# Mutational analysis of a minibinder against a DinB superfamily protein

The target is a DinB superfamily protein from Flavobacteriaceae, possibly represented here by a single domain.

Target sequence: MADKSINKLTAQLAKIEGLIPKKDVKNPSVSKVSIGWQVDHALKVFNAVSEWTENSNPNEYQYKFNLMRTVLFPLGYFPRGKVKAPKAVLPPEIISAEDLISQIQIAKSHIEKLEVLPKNAFYKHFIFGKLPKRKTLRFLYMHTNHHLKIVNDILNK

Starting minibinder sequence: SKELKDMSAEEMEEEYAKQAREIMEAMEEAKKNGDKDSSFSLIYSEEEVIAMIKEARIILKEIIKNQ

Folding the sequences together gives this model.
Amino acid sequence: MADKSINKLTAQLAKIEGLIPKKDVKNPSVSKVSIGWQVDHALKVFNAVSEWTENSNPNEYQYKFNLMRTVLFPLGYFPRGKVKAPKAVLPPEIISAEDLISQIQIAKSHIEKLEVLPKNAFYKHFIFGKLPKRKTLRFLYMHTNHHLKIVNDILNK
Amino acid sequence: SKELKDMSAEEMEEEYAKQAREIMEAMEEAKKNGDKDSSFSLIYSEEEVIAMIKEARIILKEIIKNQ
């Protein structure tokens, strides 16, 4: 049975794949870094969080109240920082289309693995605490969406 | 399990202060160790972490006012 969260993540990866031709596009009024940086960062987080969750021991999961998760997750998005740009404009790192394609293929394989995980497989988030499978999938969606919104602003503002 | 509705305003304030301290300590420890895989360095800038802590404070104050 397909999980609605899994379908949303798959759709986000398809959107990222369509952005690869625009990887070098910048809009300094929105961000000091390129679209390529935004999607590379989103993919790195996606793949690292997925791998951690897949390697967790579900028997070690216990629900624990977490104030930050309780007040922030209903918001449904992550706030952007108050500082518009890093301290200095970093030289663009070379982010090749080949590297982005490789990361997307890895992310697609993670979606298949995440789908079949036990419900108590978890990611340990330093702000939100242990996130069981369903909350981890929601976190991945929110984080990827945060960067895709920035990409949309780069393209349209 | 524990929920916000089971907490006094004082308990909410104490829990916020505790969690904010723990987050800042974890962030400083990650910076000290140069840990590239830490949630601070991988997922968020320091400014984004501070923004989340501040946003949580604003939301919590509103919850307390409506108690």

All structures and binding effects described here are computed predictions, and none has been measured.

## The second helix and the central loop

The first candidate carries Ile59Gly, which removes a side chain in the binder's second helix that rests against target Val71. It ranks lower than the starting sequence, which remains the working design. Gly59 only grazes Val71, and binder Gln19 loses its packing against target Met68. The cost probably combines lost hydrophobic contact with glycine's tendency to destabilize a helix.

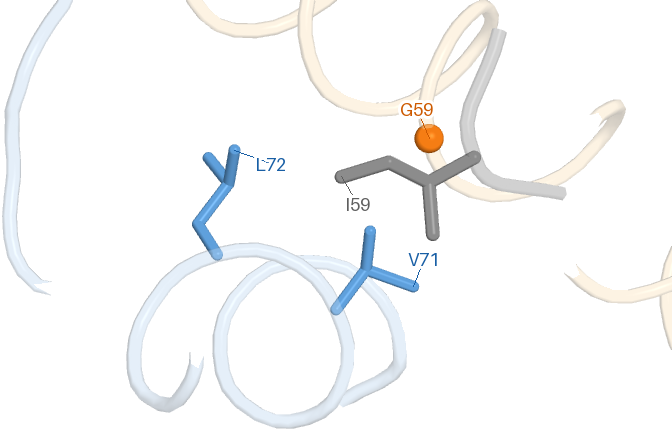
Ile59Gly beside target Val71 and Leu72, with the old side chain in gray, the new residue in orange and the target's residues in blue. Dashes in these pictures mark polar contacts in a single prediction; the discussion ignores those that don't recur across predictions.

One position along, Leu60Phe replaces a binder leucine that lies against target Leu67. This candidate is predicted to bind far more weakly and is discarded. The phenylalanine gives up Leu67 for a glancing contact with target Val71, while binder Tyr44 loses contact with target Phe126. A rigid aromatic ring apparently cannot occupy the space that suits the smaller, branched leucine.

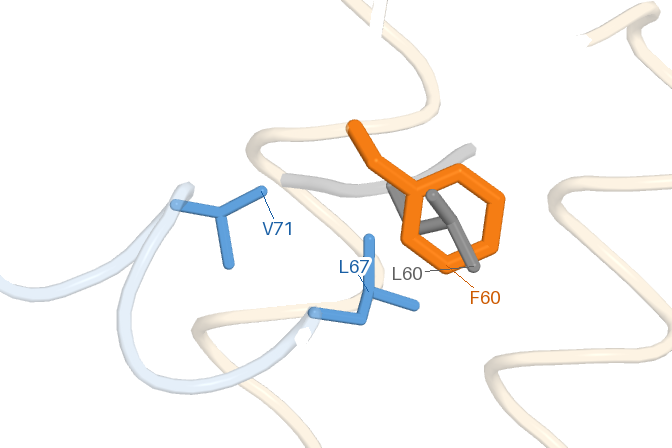
Leu60Phe with target Leu67 and Val71.

In the central loop between the binder's helices, Ile43 contacts target Val45 and Phe139, and its backbone forms a hydrogen bond with target His41. Ile43Phe leaves the ranking about where it was and is not adopted. The ring keeps Val45 and reaches target Val49 and Tyr123, but the links to Phe139 and His41 disappear. Elsewhere, binder Met52 trades target Ile127 for Phe78. The gains and losses seem to offset one another.

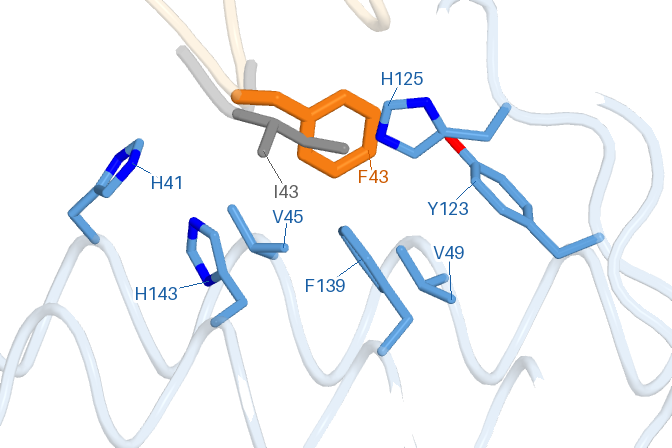
Ile43Phe among target residues including His41, Val45, Val49, Tyr123 and Phe139.

Tyr44Asn alters the next loop residue, which forms a hydrogen bond with target His125 and lies against both His125 and Phe126. Predicted binding is essentially unchanged, and the tyrosine stays. Asn44 has no stable partner on the target, and the backbone bond from binder Ile43 to target His41 is lost, although binder Met52 gains target Phe78. The contacts do not explain why these losses cost so little.

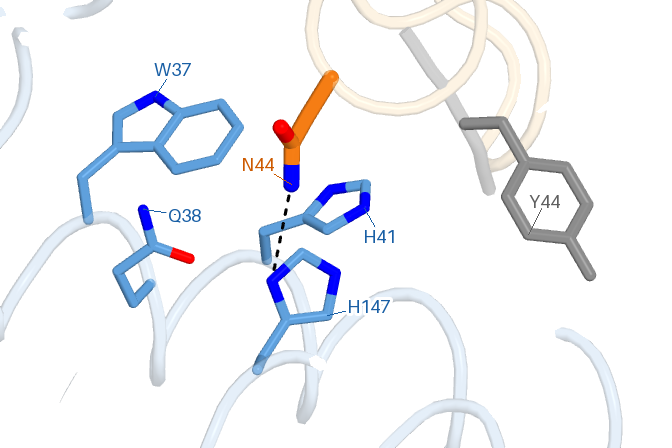
Tyr44Asn, with the old binder superimposed on the new pose, near target Trp37, Gln38, His41 and His147.

The next candidate combines Phe40Leu in the loop with Ala56Met in the second helix, where the original residues touch target Phe126 and Leu72, respectively. The pair ranks lower, so neither mutation is kept. Leu40 still meets Phe126, and Met56 spreads across target Met68, Val71 and Leu72. Binder Gln19 gains hydrogen bonds, yet it and binder Tyr16 lose their packing against target Leu67, and binder Tyr44 loses its bond to target His125. The methionine may crowd its neighbours out of position, but its effect cannot be separated from that of Phe40Leu.

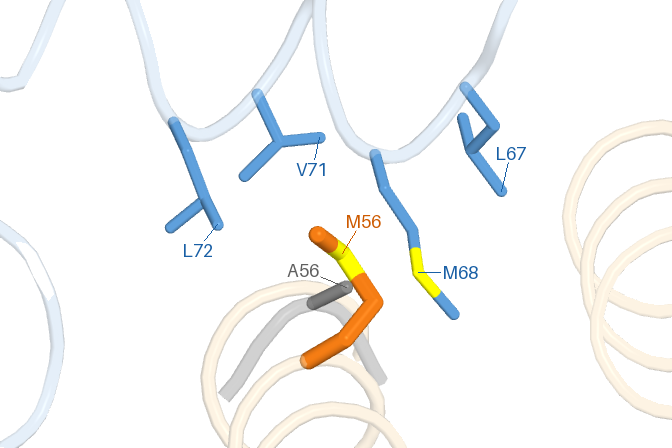
Ala56Met with target Leu67, Met68, Val71 and Leu72.

## The first helix and the surface around target Pro79

Gln19, in the binder's first helix, sits against target Asn66, Leu67 and Met68 and forms hydrogen bonds with the backbone of Leu67 and Met68. Gln19Glu gives it a negative charge with almost no change in shape. The candidate is predicted to bind more tightly and becomes the working design. Glu19 retains the same contacts, while binder Tyr44 gains target Ile127 and binder Ile53 gains target Met68. Leu67 and Met68 lie at the start of a target helix, where backbone NH groups are typically exposed and the helix dipole is positive. A carboxylate probably caps this site better than a neutral amide does.

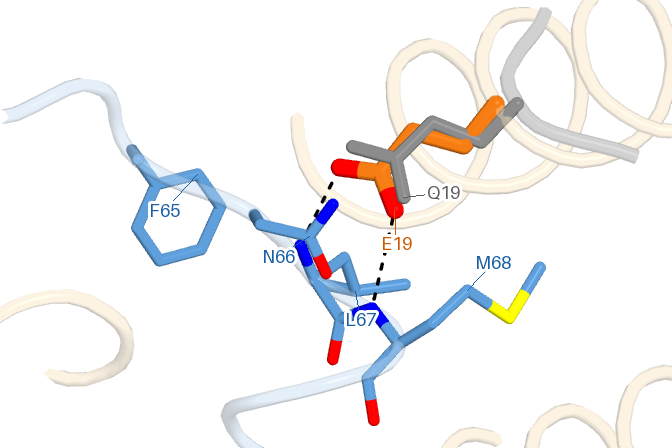
Gln19Glu beside target Phe65, Asn66, Leu67 and Met68.

Glu19Asp shortens the side chain that binds this stretch of backbone, and it comes with Glu48Thr, at a second-helix position in marginal contact with target His146. Together they rank lower than the working design and are set aside. Asp19 keeps the hydrogen bond to the backbone of target Leu67 but loses that to Met68, although it still touches Met68. Thr48 meets target Pro79, and binder Ile43 loses its backbone bond to target His41. Aspartate may be too short to complete the cap, though threonine, a relatively poor helix former, could also contribute.

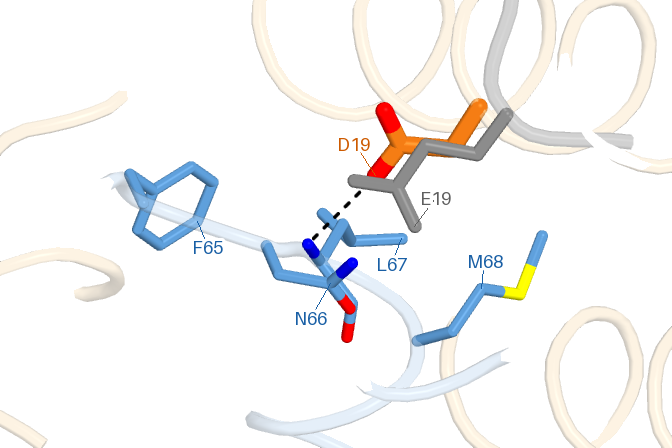
Glu19Asp with the target segment from Phe65 to Met68.

Ala51Val enlarges a residue of the binder's second helix that just brushes target Pro79. The ranking hardly moves, and alanine is retained. Val51 makes fuller contact with Pro79 and reaches target Gly81, and binder Met52 gains target Leu72. The added contact with this target loop may bury too little surface to matter.

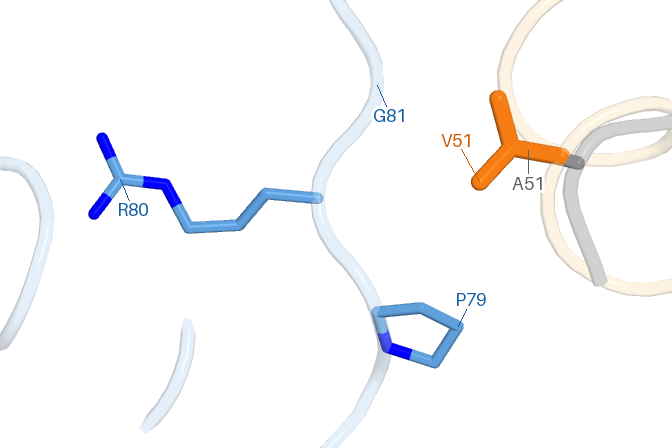
Ala51Val near target Pro79, Arg80 and Gly81.

Glu19Arg and Glu48Lys together reverse the charges of the binder glutamate bonded to the backbone of target Leu67 and Met68 and of the one near target His146. Predicted binding is far weaker, and both glutamates stay. The candidate cannot be placed reliably on the target, so its contacts are unknown. An arginine side chain cannot accept hydrogen bonds from backbone NH groups, and its charge would oppose the helix dipole. The result therefore fits the capping interpretation, although Lys48 may share responsibility.

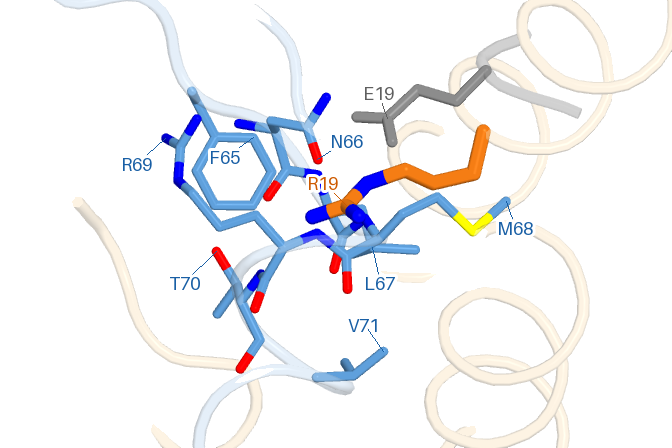
Glu19Arg, with the variant superimposed on the earlier design's pose, beside target residues Phe65 to Val71.

## The N terminus and the flanks of the central loop

Near the binder's N terminus, Glu3Tyr replaces a residue that lightly touches target Phe65. The candidate ranks about level with the working design and is not carried forward. Tyr3 finds no lasting contact, though a hydrogen bond appears elsewhere between binder Ser39 and target Tyr123. This terminal segment may be too mobile to hold an aromatic ring against Phe65.

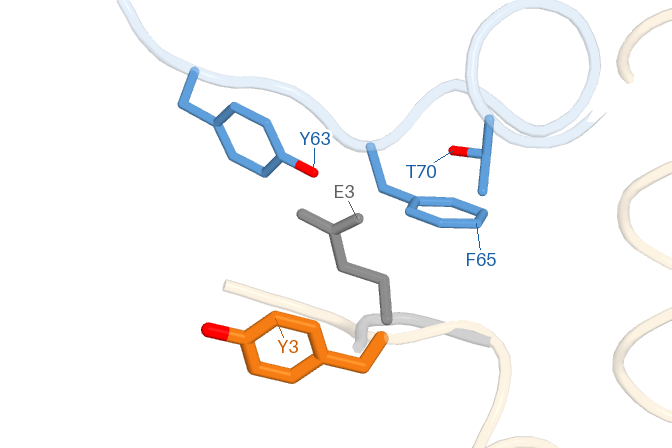
Glu3Tyr with target Tyr63, Phe65 and Thr70.

Glu47Asp shortens a side chain near the beginning of the binder's second helix that has no consistent target contact in the working design. There is no appreciable change in predicted binding, so Glu47 remains. Asp47 only skims target Gly81 and Lys82. With the charge preserved and little contact either way, the exchange presumably has little to act on.

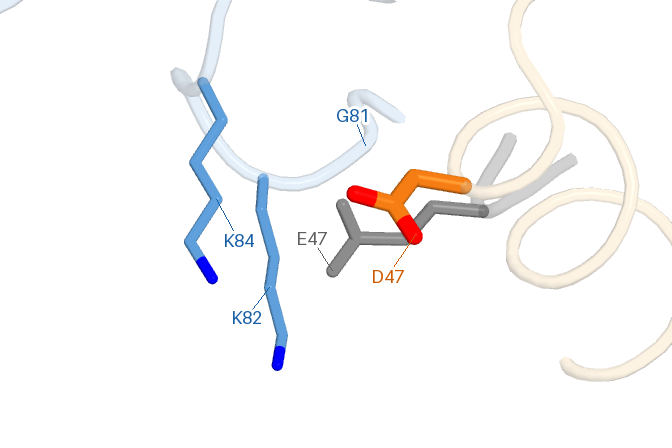
Glu47Asp near target Gly81, Lys82 and Lys84.

Ala26Glu in the first helix and Phe40Ala in the loop change binder residues that both lie against target Phe126. This candidate ranks higher, and both mutations join Glu19 in the working design. Glu26 maintains contact with Phe126 and forms a salt bridge with target Lys124, whereas Ala40 makes only faint contact with target Ala48, Trp52 and Tyr123. Binder Leu42 now meets Phe126, and binder Ser45 and Glu48 reach target Lys84 and Pro79, respectively. In exchange, binder Tyr16 and Glu19 lose packing against target Leu67 and Met68, respectively, and binder Ile43 loses its bond to target His41. The benefit could come from the new charge pair, from a loop that settles differently without the bulky ring, or from both, since neither mutation is tested alone.

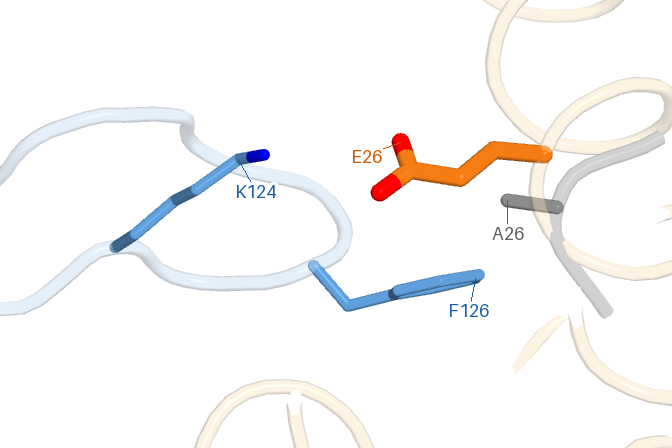
Ala26Glu with target Lys124 and Phe126.

Ser39Gln lengthens a binder loop residue that has no stable contact with the target. The ranking is much the same, and serine is kept. Gln39 also finds no partner, although binder Tyr44 gains target Phe78. The longer side chain probably remains in solvent.

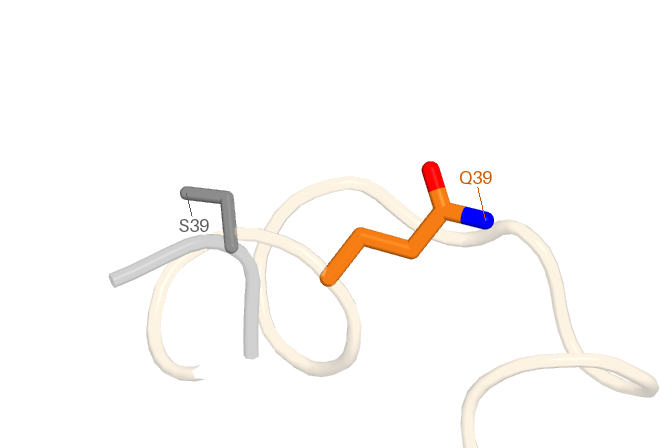
Ser39Gln, with no target residue close enough to be drawn.

## Along the two helices

Arg57Tyr places an aromatic ring at a position in the binder's second helix where arginine does not engage the target. Predicted binding stays about the same, leaving the working design unchanged. Tyr57 is likewise unengaged. Binder Leu4 and Tyr16 gain contact with target Leu67, while the salt bridge between binder Glu26 and target Lys124 disappears. Either these shifts compensate for one another or the bridge contributes only modestly.

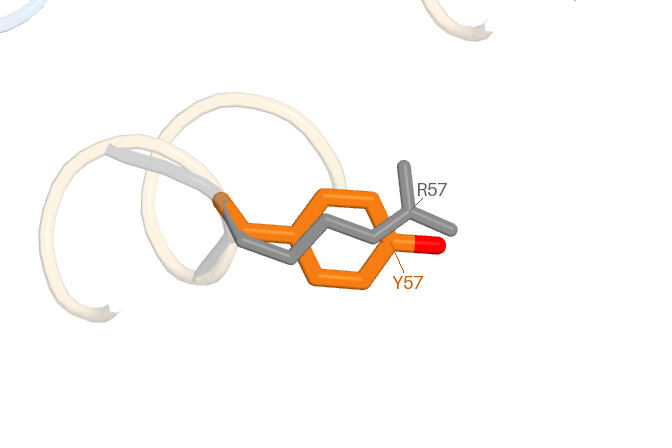
Arg57Tyr, with no target residue near enough to appear.

Ala51Leu returns to the binder alanine that, in the present working design, rests against target Pro79. The candidate ranks neither clearly higher nor lower and is not adopted. Leu51 touches both Pro79 and target Lys82, and binder Glu47 forms a salt bridge with that lysine. As with valine at this position, extra contact brings no evident advantage, perhaps because this edge of the interface stays exposed to water.

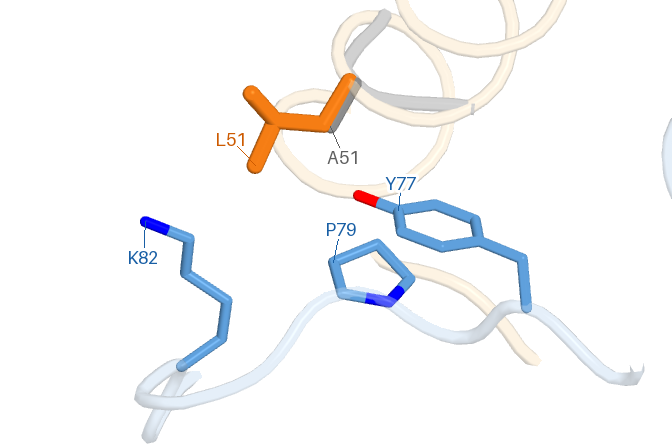
Ala51Leu beside target Tyr77, Pro79 and Lys82.

In the binder's first helix, Glu13Leu exchanges a charged residue with no persistent target contact for a hydrophobic one. The two designs are predicted to bind about equally well, and Glu13 stays. Leu13 remains out of contact, which suggests that added hydrophobicity does little where there is no target surface to cover.

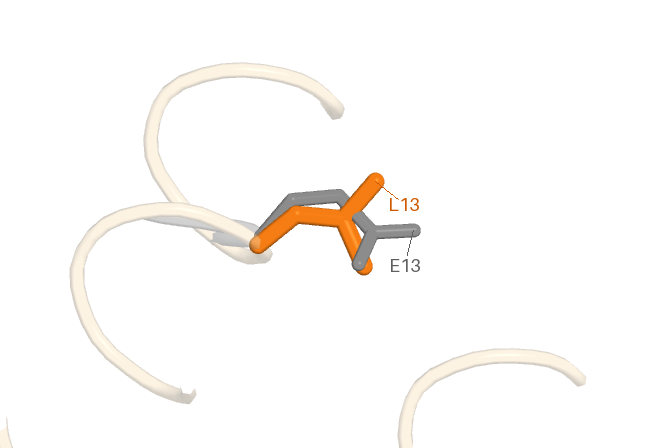
Glu13Leu, with no target residue within drawing distance.

Val49Thr introduces a hydroxyl group at a second-helix position where the binder's valine contacts target Phe126. This candidate ranks roughly on a par with the working design, which keeps its valine. Thr49 preserves the contact, probably because the two side chains have nearly the same shape. Binder Tyr16, Glu19 and Tyr44 gain packing, binder Ala56 loses target Met68, and the bridge from binder Glu26 to target Lys124 is again lost without a net penalty.

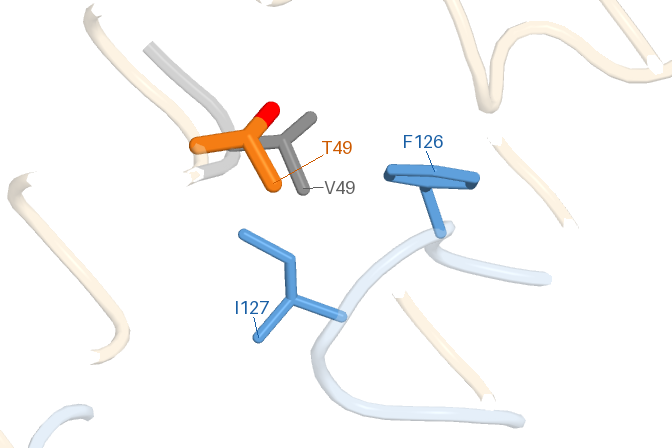
Val49Thr with target Phe126 and Ile127.

## The interface as a whole

The best design overall carries Gln19Glu, Ala26Glu and Phe40Ala. It ranks far higher than the starting minibinder, and its interface is predicted with confidence.

Final sequence: SKELKDMSAEEMEEEYAKEAREIMEEMEEAKKNGDKDSSASLIYSEEEVIAMIKEARIILKEIIKNQ

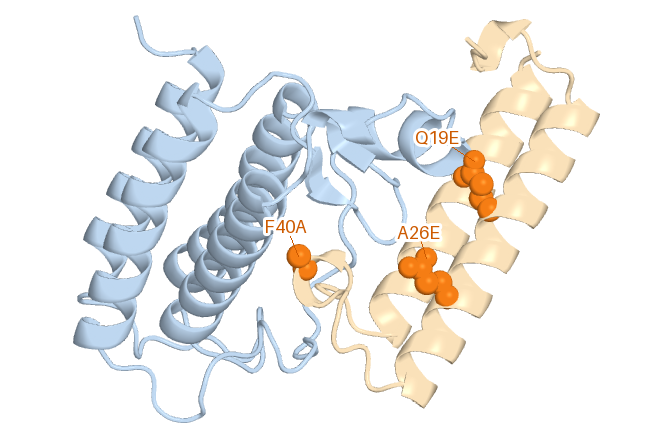
The final complex, with the target in pale blue, the binder in pale orange and the side chains changed by Gln19Glu, Ala26Glu and Phe40Ala as orange spheres.

The predictions favor a binder that covers the target's hydrophobic surface and places acidic side chains at specific sites beside it. The clearest preference is for glutamate at binder position 19, which appears to have both the charge and the reach to cap the target helix at Leu67 and Met68. Glutamine ranks lower there, and aspartate and arginine, each tested alongside a mutation at position 48, rank lower and far lower, respectively. Near target Lys124 and Phe126, the predictions favor binder Glu26 and Ala40 as a pair, although the salt bridge itself seems dispensable.

Nonpolar contacts make up much of the remaining modelled interface. Binder Ala56, Ile59 and Leu60 cover the target helix bearing Leu67, Met68, Val71 and Leu72, while binder Ile23, Leu42, Val49 and Met52 cover target Phe126 to Phe128. Among the positions tested, the predictions favor branched aliphatic side chains at 59 and 60, and accept isoleucine or phenylalanine at 43, tyrosine or asparagine at 44, and valine or threonine at 49. They show no clear gain from enlarging position 51 or from the mutations at the peripheral positions 3, 13, 39, 47 and 57. They argue against glycine at 59, phenylalanine at 60, methionine at 56 combined with leucine at 40, and positive charges at 19 and 48 together.